# Redesigning a minibinder against an iron-only hydrogenase system regulator

The target was the iron-only hydrogenase system regulator from Bacillota, or possibly one domain of it.

Target sequence: MEERVAIIGIFITDSSAAAKVNDLLHEYSDCIIGRMGVPCREKSMNIISIIVSAEPGRISALSGRLGRIEGISSKAMQAQVKPGASS

Starting minibinder: SLLKEFLNLNFEGLSEEGFKRKIKKQIRKFKRKAKKEGSSEAELIVEHLKLMAIPKFGEDDPSFIEELEKIQ

All structures and effects on binding were predicted by a computer model, not measured.

## Round 1: I23L+H48W+S63A

With I23L+H48W+S63A, the design ranked higher than the start and became the baseline. In the binder's third helix, H48 had rested against target I7 and S49, hydrogen-bonding to the serine. Tryptophan gave up that bond in this model but spread farther across the target's strands, reaching G9, F11 and I47, while binder L51 lost touch with target F11.

A broad ring plausibly suited the space over a glycine. Binder positions 23 and 63 made no lasting contact, though their replacements may also have contributed.

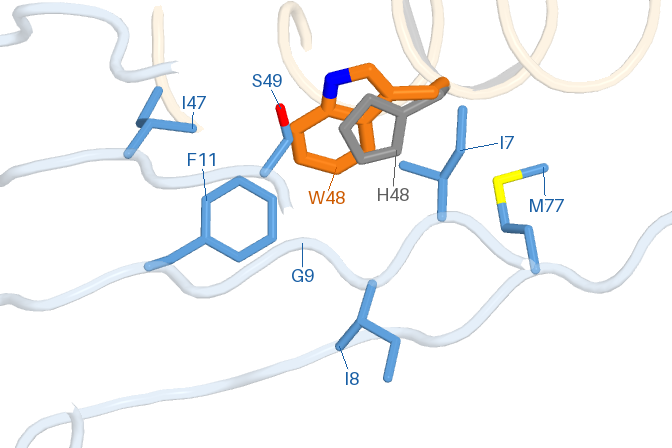
H48W is shown with the old side chain in gray, the new one in orange, and target residues including I7, G9, F11 and S49 in blue. These views use one predicted model apiece and draw its polar contacts as dashes; the discussion ignores those that don't recur across predictions.

## Round 2: F19K

F19K scored far below the baseline. The phenylalanine, in the binder's second helix, had leaned on target V38, and with lysine there the model could not place the binder reliably. Trading a hydrophobic ring for a charge, with nothing else adjusted, apparently did not suit these surroundings.

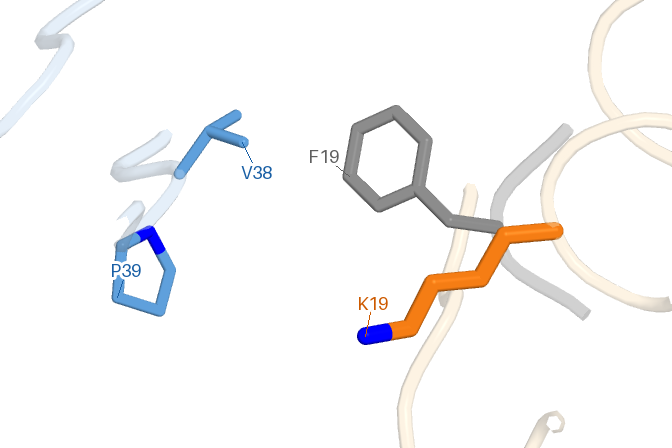
F19K is shown beside target V38 and P39.

## Round 3: E16S+K36E+P55A

E16S+K36E+P55A left the ranking about where it was and was not kept. Binder P55, in the third helix, had touched target F11 and M45, whereas alanine reached only F11. Binder positions 16 and 36 stayed clear of the target. Elsewhere, binder E59 gained a salt bridge to target K43 and binder E47 slipped off target M77, so gains and losses may have cancelled.

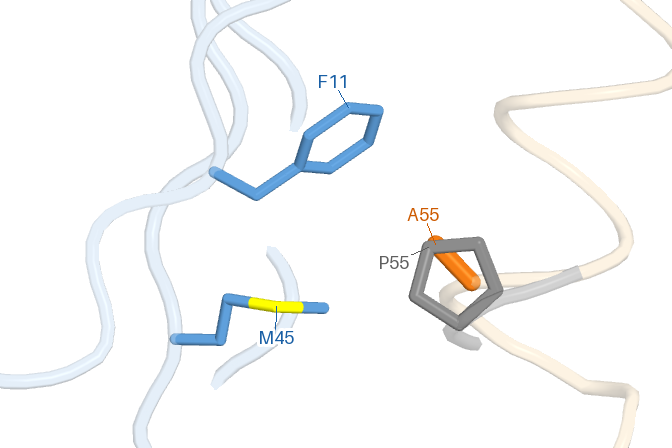
P55A is shown with target F11 and M45.

## Round 4: L7I+E41L+K56Q

The L7I+E41L+K56Q variant was predicted to bind far worse, and no dependable complex emerged. In the baseline, L7 in the binder's first helix lay against target G34, R35 and I51, while binder E41 had no steady partner. Binder K56 touched target C40, hydrogen-bonded to the backbone of P39 and formed a salt bridge with E42.

Glutamine could not supply that charge, and isoleucine branched closer to the backbone than leucine, but the effects could not be separated.

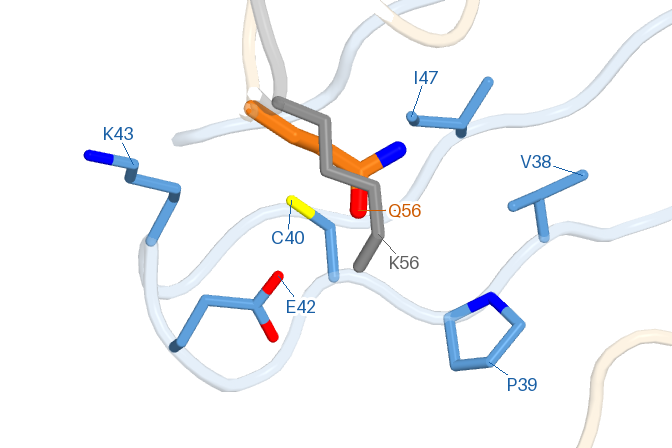
K56Q is laid onto the earlier design's pose, near target P39, C40 and E42.

## Round 5: K56L

K56L on its own ranked far lower than the baseline, leaving the binder's placement uncertain. At this third-helix position, leucine could offer neither the hydrogen bond to target P39 nor the salt bridge to target E42. The likely cost was removing these polar links with nothing to take them over.

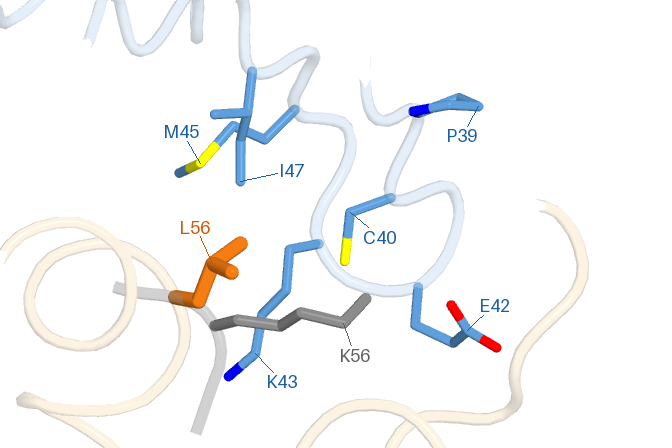
K56L is shown among target P39, C40, E42, M45 and I47.

## Round 6: K56Y

The modelled interface deteriorated sharply with K56Y, and the baseline stayed. No trustworthy structure showed where the tyrosine went. Its hydroxyl could in principle donate a hydrogen bond, but a rigid, neutral ring was probably a poor substitute for a flexible lysine beside target P39 and E42.

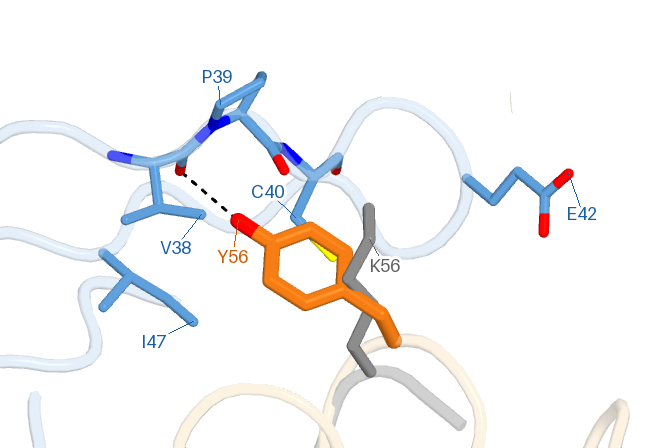
K56Y is shown with target V38, P39, C40, E42 and I47.

## Round 7: I45M

I45M scored far below the baseline and gave no convincing bound arrangement. Binder I45, in the third helix, had only grazed target I7, so its contacts did not explain so large a drop. The branched side chain may have helped hold the binder's own helices together.

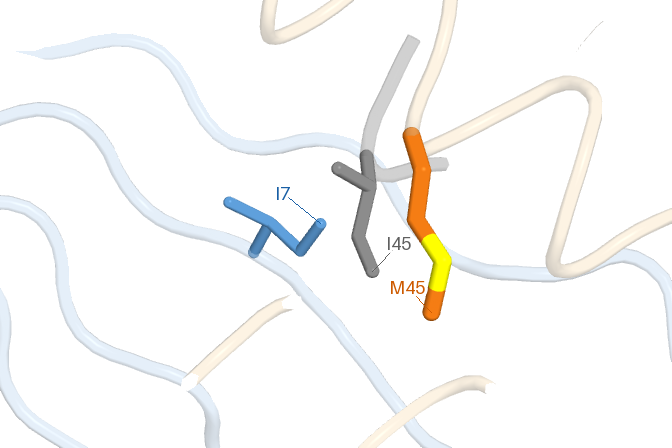
The binder's I45M replacement is shown next to target I7.

## Round 8: F19K+K29Y+K56L

F19K+K29Y+K56L was predicted to bind better and became the new baseline. Binder K19 kept the contact with target V38 and took over the former polar roles of binder K56: the hydrogen bond to the target's P39 backbone and the salt bridge to E42. Binder L56 settled against target C40, M45 and I47. Nearby, binder F11 gained target M36, binder M52 replaced W48 on target I47, and binder E12 left target P39.

F19K and K56L had each ranked far lower alone. Together they appeared to compensate, with the lysine supplied from another helix and the leucine adding hydrophobic packing. Binder Y29 made no steady target contact, but a contribution from it could not be excluded.

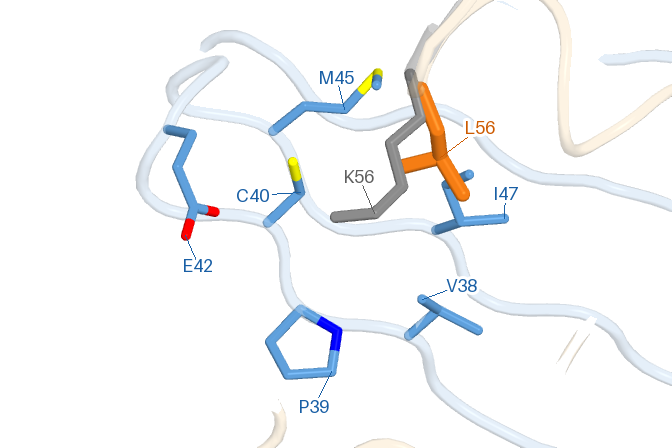
K56L is shown with target residues including C40, E42, M45 and I47.

## Round 9: L9M+E47V+M52W

L9M+E47V+M52W ranked far lower than the new baseline, and the model found no reliable docking. Binder L9, in a loop, had touched target M36. In the third helix, binder E47 had skimmed target M77, and binder M52 had fitted against target V38 and I47. Tryptophan may have been too bulky for the methionine's space, although any of these replacements could have been responsible.

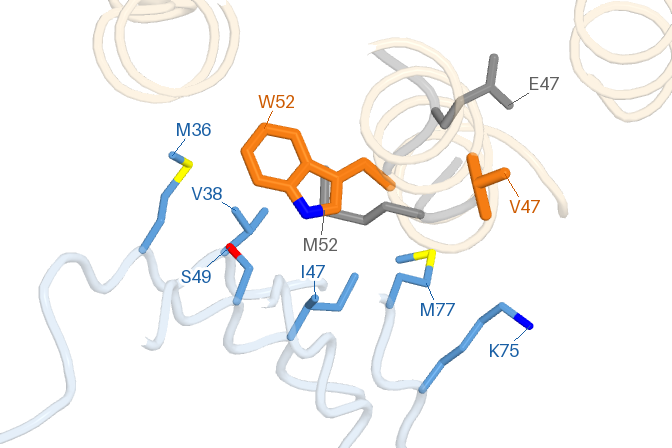
M52W and E47V are shown with target residues including V38, I47 and M77.

## Round 10: F6V+K19H+L51F

With F6V+K19H+L51F, predicted binding was much worse and the complex was unresolved. Binder F6 had covered target I7, M36, S49 and I51, a patch that valine was probably too small to span. Histidine, shorter than lysine and mostly neutral, was unlikely to preserve binder K19's links to target P39 and E42. L51F also added bulk beside target K75, so no single cause could be assigned.

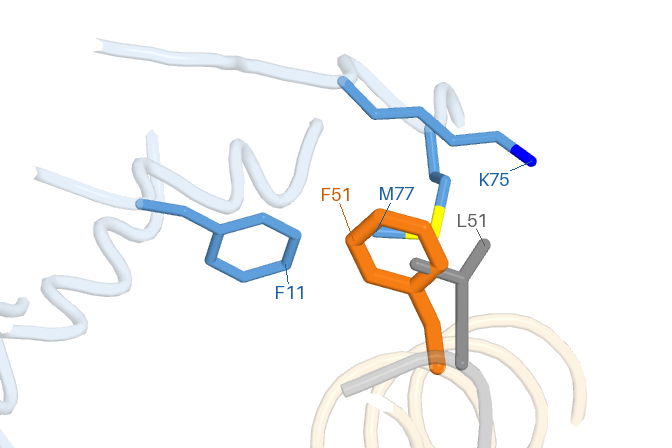
L51F is shown near target F11, K75 and M77.

## Round 11: W48S+L56W+D60W

W48S+L56W+D60W fell far below the baseline, with no credible placement on the target. Binder W48 had by now been lying across target I7, G9, F11, K75 and M77 and hydrogen-bonding to S49. Serine would have left much of that surface bare. The new tryptophans may also have done harm, one by crowding binder L56's site and the other by removing binder D60's salt bridge to target K43.

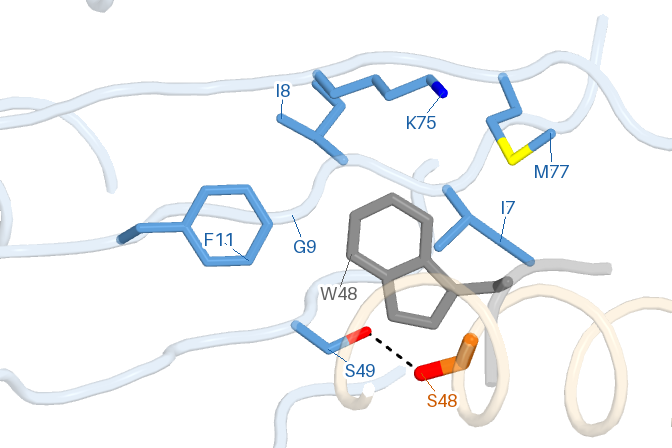
W48S is shown over target residues including I7, G9, F11, S49 and M77.

## Round 12: L3F+L44E+L56P

The modelled interface deteriorated greatly under L3F+L44E+L56P, and its geometry became uncertain. Binder L3 had touched target I51, and binder L44 had nestled against target I7, M77, Q78 and A79. Glutamate would have brought charge into that largely nonpolar contact, while proline at binder position 56 could have distorted the third helix. Both were plausible causes, but neither was tested alone.

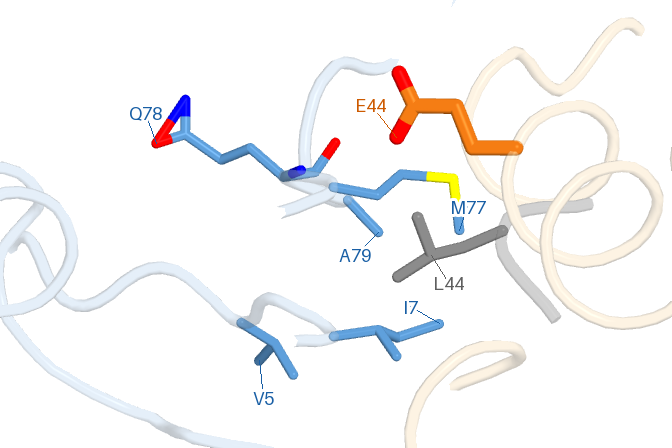
L44E is shown with target V5, I7, M77, Q78 and A79.

## Round 13: L3I+E47Y+L56I

L3I+E47Y+L56I ranked lower and was dropped. Binder I3 still touched target I51, and binder Y47 made fuller contact with target M77. Binder I56 kept target C40 and I47 but lost M45. Although binder W48 regained target I47, binder K19 came off target V38 and binder E16 sat close to target E42. Repulsion between those glutamates may have added to the cost of the altered packing.

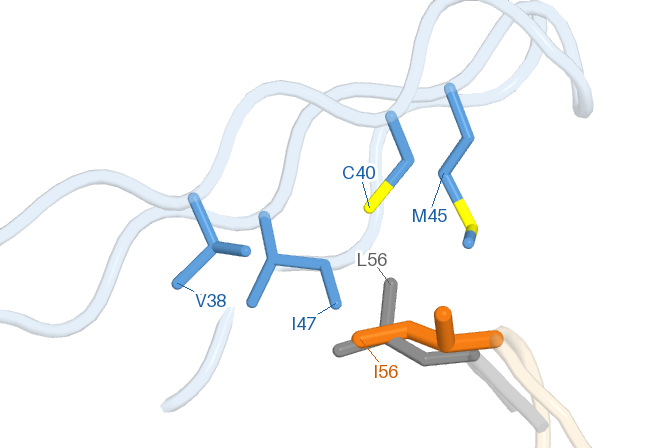
L56I is shown beside target V38, C40, M45 and I47.

## Round 14: E16S+P55A

The modelled interface improved with E16S+P55A, and both replacements were carried forward. Serine at binder position 16, in the second helix, only brushed target E42, as glutamate had, but carried no negative charge. Binder A55 kept target F11 and let go of M45, while binder E12 returned to target P39.

These replacements had made little difference alongside K36E in round 3. Removing the charge may have mattered more now that binder position 16 lay near target E42, though the alanine's share remained unknown.

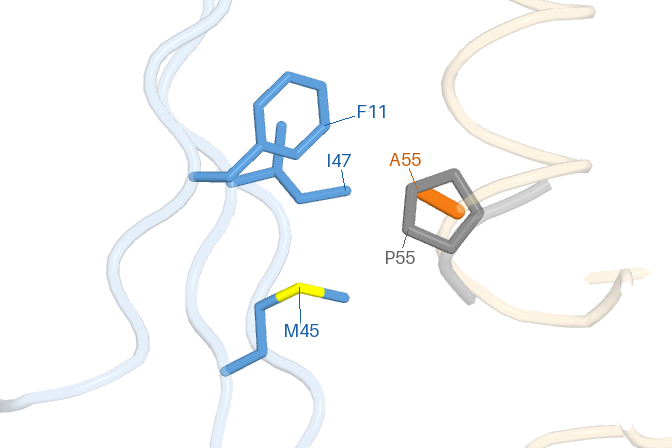
P55A is shown with target F11, M45 and I47.

## Round 15: L51V

L51V scored above the baseline and took its place. In the binder's third helix, leucine had contacted target K75 and M77, whereas valine touched only K75. The gain belonged to this replacement, yet the lost contact did not explain it. Perhaps a smaller side chain left more room for neighbouring binder W48.

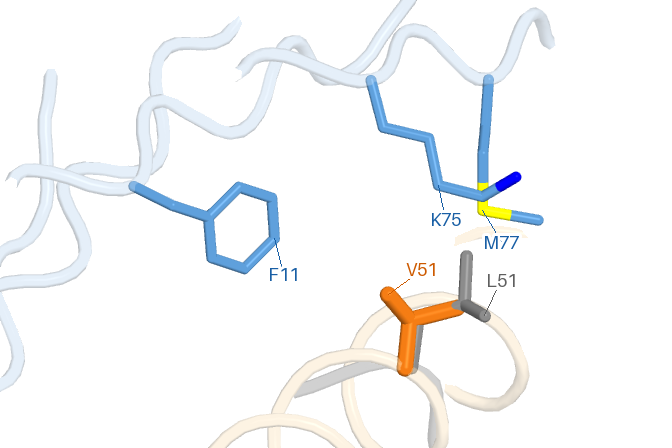
L51V is shown near target F11, K75 and M77.

## Round 16: L9R

L9R was predicted to bind far worse, and the binder no longer had a well-defined position. The loop leucine had rested on target M36. A long, charged arginine was presumably a poor partner for that nonpolar side chain, and it may also have unsettled the loop.

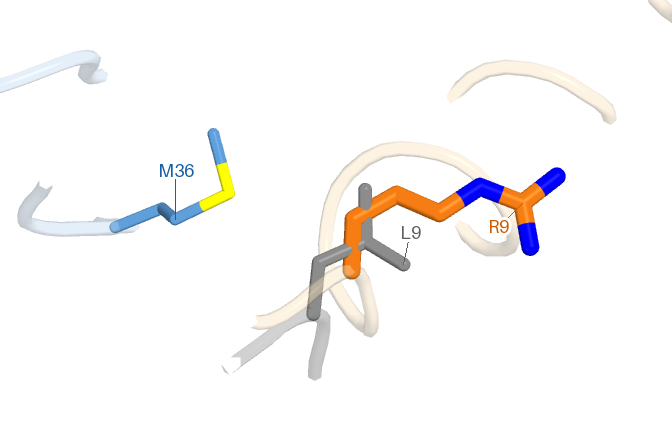
L9R is shown beside target M36.

## Round 17: N8S+S40A+M52I

N8S+S40A+M52I scored about level with the baseline and was not adopted. Binder I52 held on to target I47 but lost V38. Binder position 8 stayed off the interface, and position 40 remained at the fringe of target Q80. Binder W48 picked up target I8 as binder L3 lost target V5, suggesting a rearrangement with little net effect.

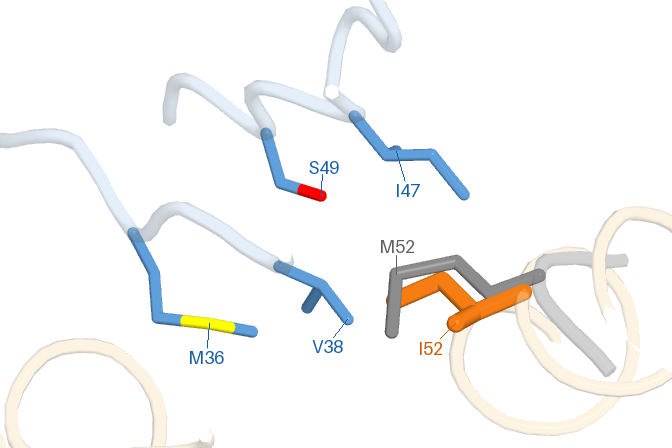
M52I is shown with target M36, V38, I47 and S49.

## Round 18: D60E

D60E made no appreciable difference to the ranking, so the baseline kept its aspartate. Either acid at this third-helix position formed a salt bridge with target K43. The flexible lysine seemed able to accommodate both lengths.

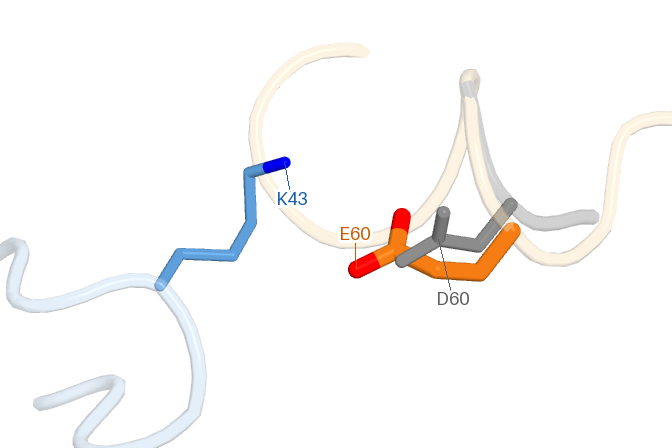
D60E is shown with target K43.

## The final design

The best design was the baseline set in round 15, which carried E16S+F19K+I23L+K29Y+H48W+L51V+P55A+K56L+S63A. It ranked far higher than the start, and its interface was predicted with confidence.

Final sequence: SLLKEFLNLNFEGLSSEGKKRKLKKQIRYFKRKAKKEGSSEAELIVEWLKVMAIALFGEDDPAFIEELEKIQ

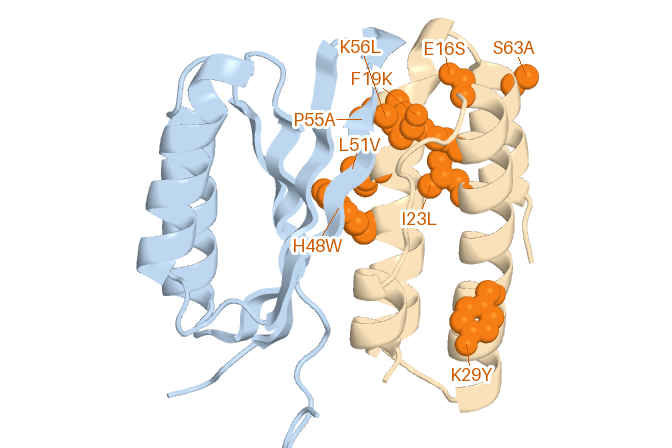
The whole final complex is shown with the target in pale blue, the binder in pale orange, and the side chains that differ from the start as orange spheres.

## What the predictions favored

The predictions favored hydrophobic cover across the target's strands. Binder L3, F6 and L7 gathered around target I51, while binder L9 and F11 covered target M36. The third helix supplied L44 near target I7 and M77, a broad W48 over target G9, and medium-sized M52 and L56 against target I47. Smaller side chains suited binder positions 51 and 55, although only the valine at 51 was tested alone.

Along target P39 to K43, the favored designs offered polar partners. A binder lysine hydrogen-bonded to the target's P39 backbone, first from position 56 and later from 19, and leucine at 56 was favored only with K19 present. In the final model, neutral binder S16 hydrogen-bonded to target E42, and binder E59 and D60 paired with target K43. Either acid served at binder position 60.

The clearest things to avoid were removing that lysine without a substitute, introducing K19 alone while K56 remained, putting arginine at binder position 9, and exchanging binder I45 for methionine. Shrinking binder F6 or W48, charging L44, enlarging M52 and placing proline or tryptophan at 56 also accompanied large predicted losses, but only in combination with other replacements.